# Changing an antibody Fv against a Bacillota (2Fe-2S) ferredoxin domain-containing protein

The target is a (2Fe-2S) ferredoxin domain-containing protein from Bacillota: MVVQVCVGSSCHLKGSEKIVELLQKYVAEGHYEDDVVLTGSFCTGRCNRLGVTVAVDDEAVTGVTEENFKEFWNDKVLKKLAKNEL

The starting Fv, with VH and VL each numbered sequentially: VH: EVQLVQSGAEVKKPGESLKISCKGSGYTFTNYYIGWVRQMPGKGLEWMGIITPEISLTRYSPSFQGQVTISADKSISTAYLQWSSLKASDTAMYYCARMKSGKRFQHEFDYWGQGTLVTVSS VL: QSVLTQPPSVSGAPGQRVTISCTGSSSNIGAGYSVHWYQQLPGTAPKLLIYGNNKRPSGVPDRFSGSKSGTSASLAITGLQSEDEADYYCQSFDESTRRFVFGGGTKLTVL

All structures and binding outcomes here are computed predictions, not measurements.

## VH F105H

Following VH F105H, the Fv is predicted to bind more tightly than the starting design. Phe105, in CDR-H3, has no steady partner, whereas histidine rests against target His31. Nearby, VH Lys103 moves its backbone hydrogen bond from target Glu85 to Asp35, and VH Arg104 meets target Asp34. The smaller, polar ring may help the loop settle along this acidic stretch. This mutant becomes the incumbent.

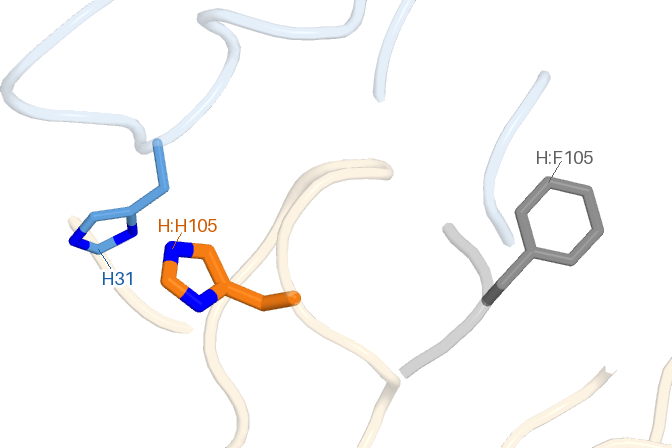
VH F105H beside target His31, with the old binder laid onto the new pose (old side chain gray, new orange, target residues blue). Only one of the repeated predictions is pictured each time, with dashes for its possible hydrogen bonds; a bond that most other predictions lack is treated as absent in the text.

## VH Y33K and G102R

With VH Y33K and G102R, the modelled grip is far worse. In CDR-H1, Tyr33 hydrogen-bonds to target Tyr32 and Glu85 and lies against Glu85 and Leu86; lysine offers only a salt bridge to Glu85. VH Arg102 loses the backbone bond that glycine makes to target Glu85. Either loss could matter, and the incumbent stays.

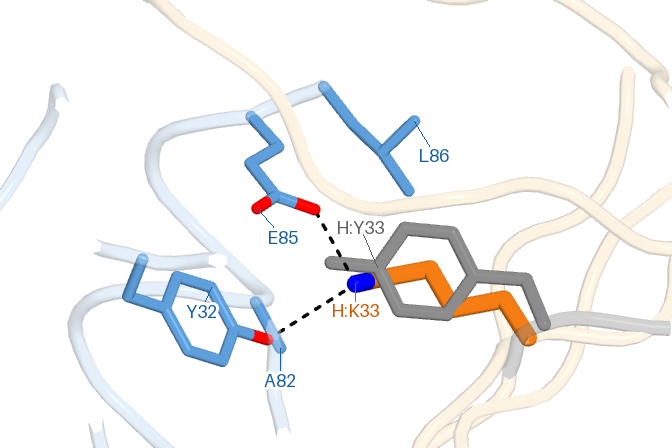
VH Y33K with target Tyr32, Ala82, Glu85 and Leu86.

## VL F93R

If the binder takes on VL F93R, its engagement is expected to improve. Phe93 in CDR-L3 makes no lasting contact, while arginine hydrogen-bonds to the backbone of target Glu85 and Leu86. A long, positive donor plausibly suits this acidic end of the chain. The change is carried forward.

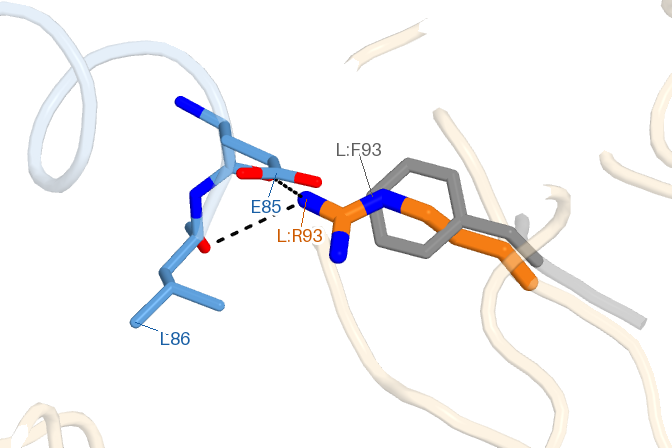
VL F93R with target Glu85 and Leu86.

## VH H107N and VL R93Y

Following VH H107N and VL R93Y, the computed complex is far less stable. VH His107 hydrogen-bonds to and presses against target Glu85, which asparagine hardly reaches. VL Tyr93 gives up arginine's bonds to target Glu85 and Leu86. Both changes loosen the hold on the same tail, so the blame cannot be divided, and neither is kept.

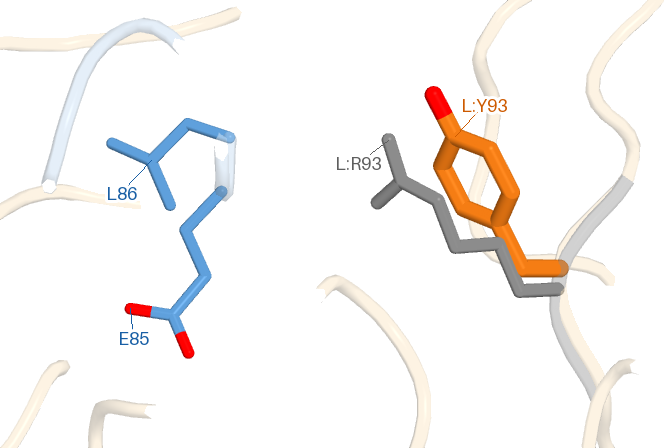
VL R93Y with target Glu85 and Leu86.

## VH S101G

Judged against the incumbent, VH S101G makes little difference to predicted binding. Ser101 in CDR-H3 bonds to the backbone of target Gly30 and touches target Tyr32. Glycine only brushes that region, but VH Lys100 gains contact with target His31, perhaps compensating. The incumbent stands.

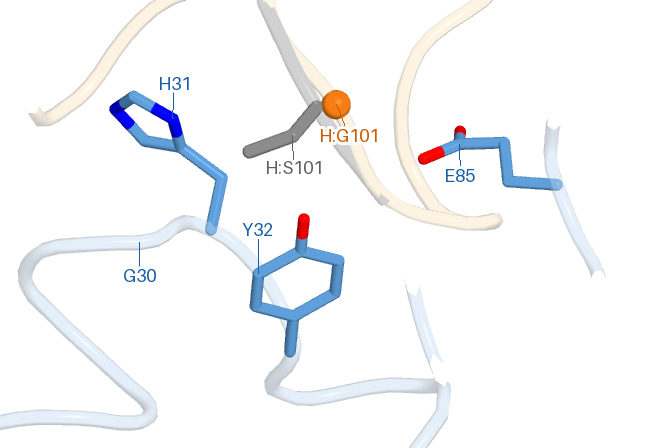
VH S101G with target Gly30, His31, Tyr32 and Glu85.

## VH Q106N

The predicted consequence of VH Q106N is roughly preserved binding. Neither amide at this CDR-H3 position holds a steady target contact, so shortening it probably costs little. The change is not adopted.

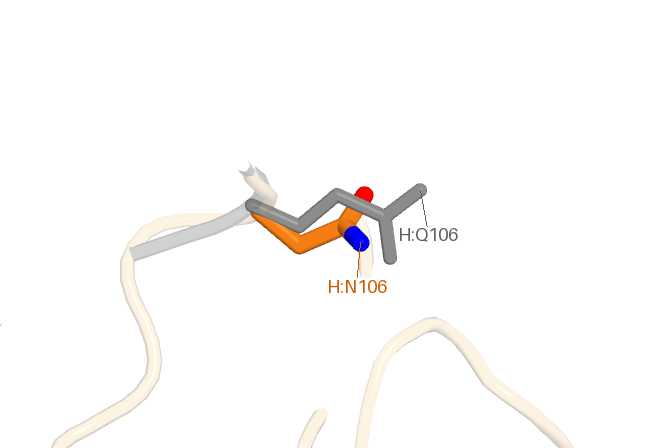
VH Q106N, with no target residue near enough to draw.

## VH I55V and S101L

Following VH I55V and S101L, the Fv is predicted to bind far less tightly. In CDR-H2, valine retains target Asn74 and Lys79 but loses Leu78. VH Leu101 reaches target Leu78, Leu81 and Ala82, yet gives up the bond to Gly30, and VH Tyr33 loses its bond to target Tyr32. The added bulk may displace its neighbours, though the shorter valine could also be responsible. Both are dropped.

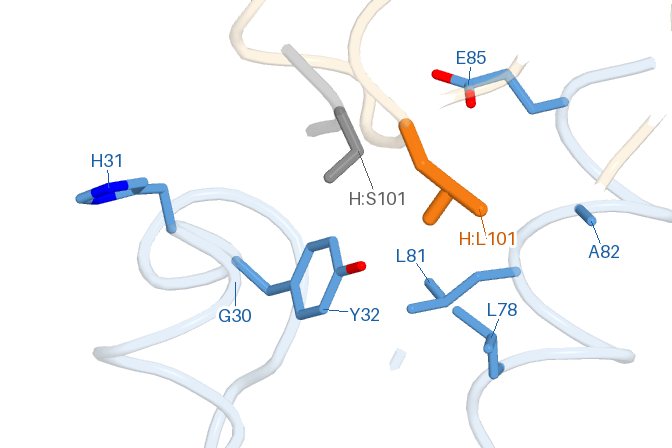
VH S101L with target Gly30, His31, Tyr32, Leu78, Leu81, Ala82 and Glu85.

## VH Y33W and R104K

With VH Y33W and R104K, the modelled grip is about the same. Tryptophan lacks tyrosine's hydrogen bonds but still covers target Glu85 and Leu86. Lysine forms a salt bridge with target Glu33 in place of arginine's with Asp34. Keeping an aromatic ring and a positive charge seems sufficient here, and the incumbent remains.

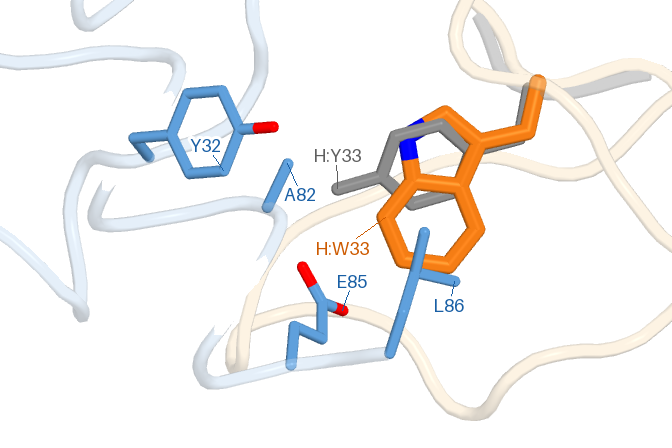
VH Y33W with target Tyr32, Ala82, Glu85 and Leu86.

## VH K100E and S101I

If the binder takes on VH K100E and S101I, its engagement is expected to be severely impaired. Isoleucine still touches target Tyr32 but loses the Gly30 bond, and VH Lys103 lets go of target Asp35. VH residue 100 only grazes the target either way, although glutamate adds negative charge near an acidic loop. Crowding, repulsion or both could be at work, and the pair is discarded.

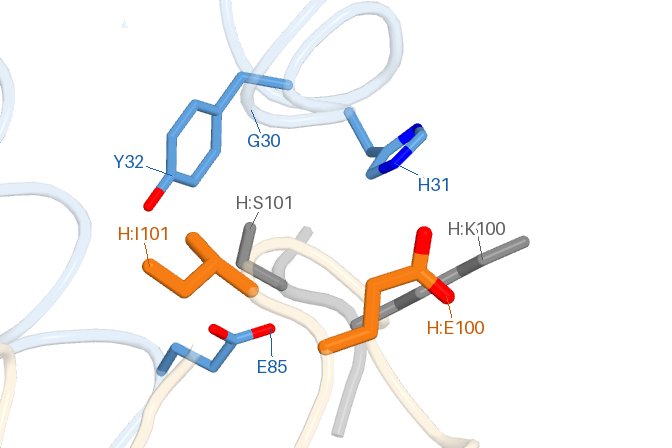
VH K100E and S101I with target Gly30, His31, Tyr32 and Glu85.

## VH E54H and R104Q

Following VH E54H and R104Q, the computed complex is much less stable. Histidine in CDR-H2 stays against target Asn74 and Leu78 but loses glutamate's salt bridge to Lys70 and hydrogen bond to Asn74. Glutamine gives up arginine's salt bridge to target Asp34 and contact with Glu33. Losing charge pairing at separate patches is the likely cause, and the incumbent holds.

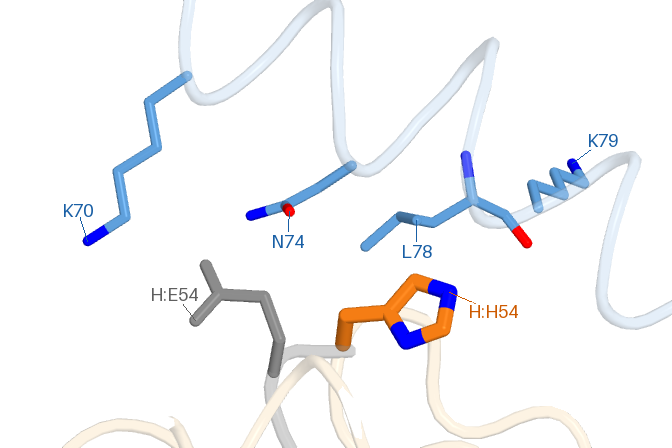
VH E54H with target Lys70, Asn74, Leu78 and Lys79.

## VL R98E

Against the incumbent, VL R98E leaves predicted binding about level. Arg98 in CDR-L3 bonds to the backbone of target Lys83, Asn84 and Leu86, and glutamate keeps none of this. VL Arg99 picks up the target Leu86 backbone, which may explain why the charge reversal is tolerated. It is not carried forward.

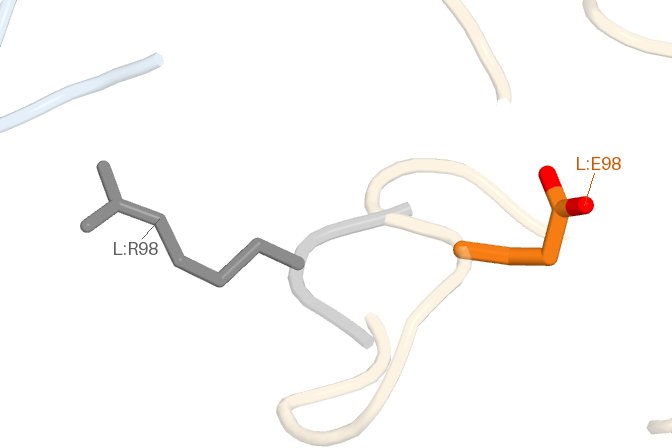
VL R98E, with the old binder laid onto the new pose and no target residue near enough to draw.

## VH T52V and S101G

The predicted consequence of VH T52V with S101G is strengthened binding. In CDR-H2, threonine skims target Ala82 and Leu86, and valine also skims Leu78. Glycine again gives up the bond to target Gly30 while VH Lys100 meets target His31. Since S101G alone is neutral, the gain points to valine or to the combination. A nonpolar group may suit this hydrophobic face, though such light contacts explain little. This mutant is the new incumbent.

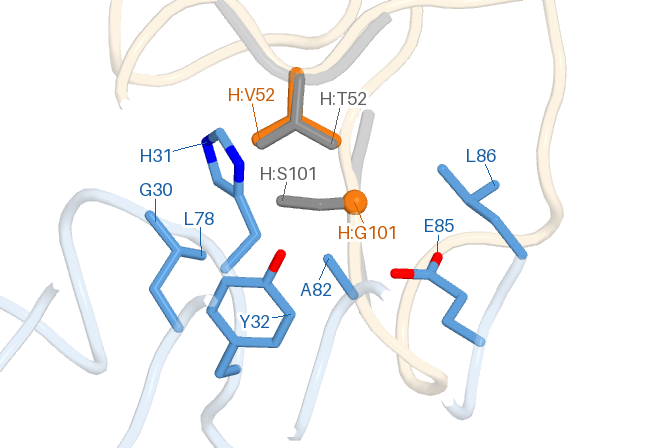
VH T52V and S101G with target Gly30, His31, Tyr32, Leu78, Ala82, Glu85 and Leu86.

## VL Y33N

Following VL Y33N, the Fv is predicted to bind about as tightly as the incumbent. Neither residue at this CDR-L1 position engages the target steadily. VL Arg93 loses its bond to target Leu86 without evident cost. Tyrosine stays.

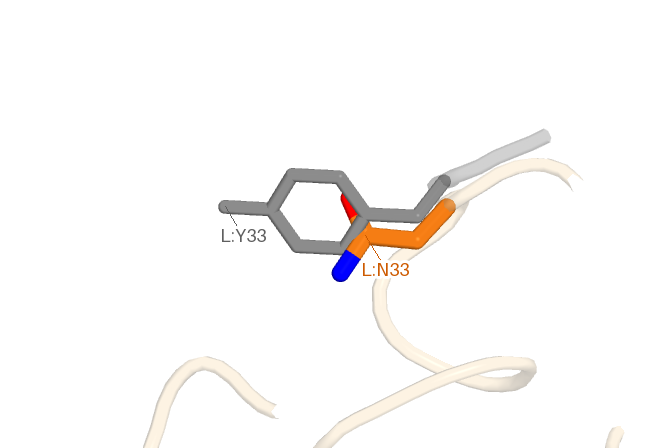
VL Y33N, with no target residue close enough to show.

## VH K103P

With VH K103P, the modelled grip is worse. Proline touches target Asp35, Leu81 and Glu85, but lysine's backbone hydrogen bond to Asp35 disappears. Proline has no amide hydrogen and restricts the backbone, either of which could unsettle CDR-H3. Lysine is retained.

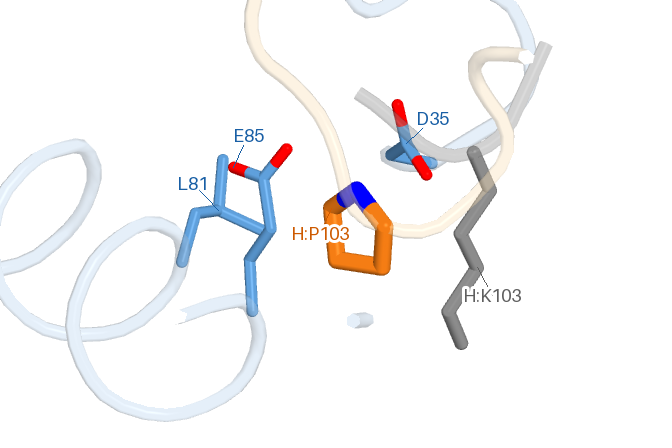
VH K103P with target Asp35, Leu81 and Glu85, the old binder laid onto the new pose.

## VH Y33R and L57W

If the binder takes on VH Y33R and L57W, its engagement is expected to suffer. Arginine still reaches target Tyr32 and Leu86 and forms a salt bridge with Glu85. Tryptophan in CDR-H2 keeps target Ala82 and Lys83 and adds Leu86. These contacts do not explain the decline, although VH Asn31 does lose its backbone bond to target His31. Neither change is kept.

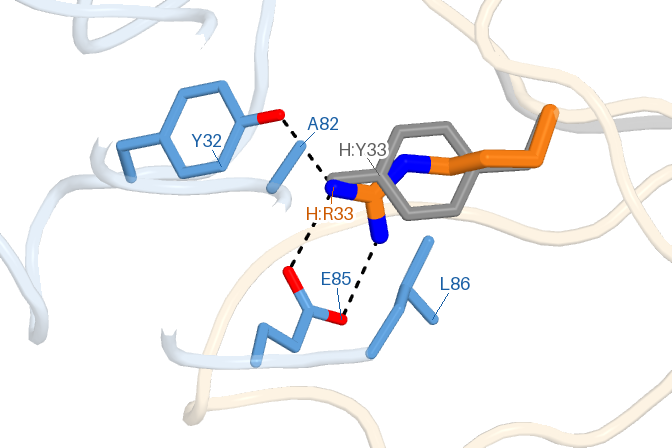
VH Y33R with target Tyr32, Ala82, Glu85 and Leu86.

## VH Y32Q

Following VH Y32Q, the computed complex is less stable. This CDR-H1 tyrosine leans on target His31, which glutamine scarcely meets. Neighbouring VH Asn31 also loses its contacts with target Glu29 and His31, suggesting that the ring braces this edge of the interface. The incumbent stays.

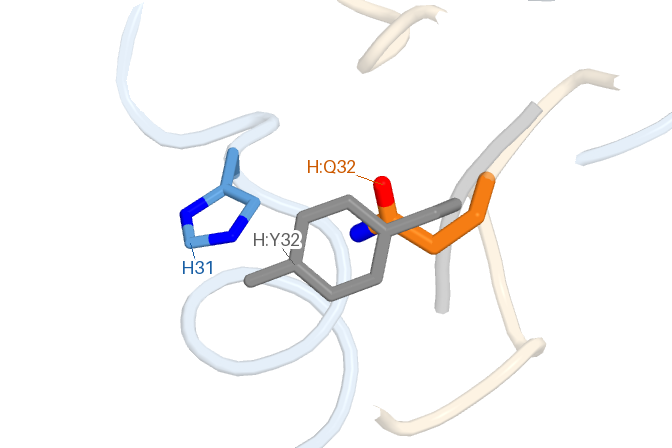
VH Y32Q with target His31.

## VL R98K

Compared with the incumbent, VL R98K brings no clear shift in predicted binding. Arginine's bonds to the backbone of target Asn84 and Leu86 give way to glancing contact. As with glutamate here, those bonds appear dispensable. The change is not adopted.

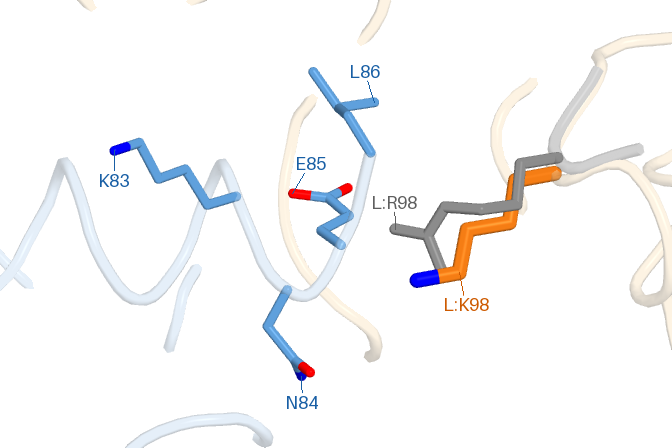
VL R98K with target Lys83, Asn84, Glu85 and Leu86.

## The resulting design and what the target wants

The best design carries VH T52V, S101G and F105H with VL F93R. It is predicted to bind far better than the start, through a confidently modelled interface.

Its sequence: VH: EVQLVQSGAEVKKPGESLKISCKGSGYTFTNYYIGWVRQMPGKGLEWMGIIVPEISLTRYSPSFQGQVTISADKSISTAYLQWSSLKASDTAMYYCARMKGGKRHQHEFDYWGQGTLVTVSS VL: QSVLTQPPSVSGAPGQRVTISCTGSSSNIGAGYSVHWYQQLPGTAPKLLIYGNNKRPSGVPDRFSGSKSGTSASLAITGLQSEDEADYYCQSRDESTRRFVFGGGTKLTVL

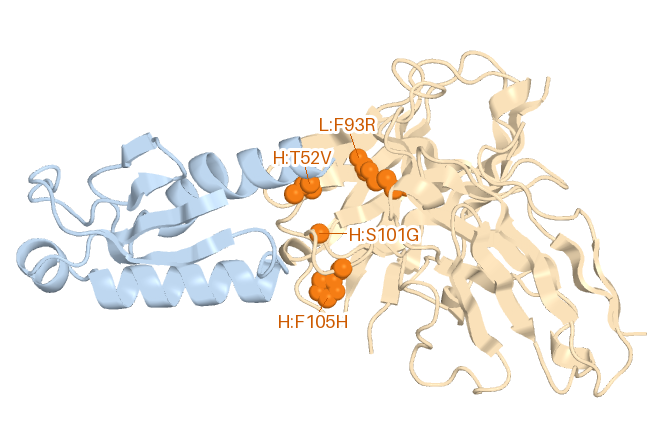
The whole final complex, with the target pale blue, the binder pale orange and side chains that differ from the start as orange spheres.

Along target Glu29 to Asp35, the predictions favor rings against His31, supplied by VH Tyr32 and His105. They also favor a positive side chain at VH 104 and a VH 103 backbone free to bond with target Asp35.

At target Glu85 and Leu86, they favor an aromatic residue at VH 33 and arginine at VL 93, supported by VH Gly102 and His107. Along the target's helical face, the preferred arrangement pairs VH Glu54 with target Lys70 and sets nonpolar VH Val52, Ile55 and Leu57 near target Leu78 and Ala82. Most of these VH preferences come from paired changes, so their individual weights are uncertain.

The predictions disfavor proline at VH 103 and glutamine at VH 32. Mutants that put a bulky hydrophobic residue at VH 101, put a basic one at VH 33, or strip the charges from VH 54 and 104 also fare poorly. VH 106, VL 33 and VL 98 tolerate the replacements tried but gain nothing from them.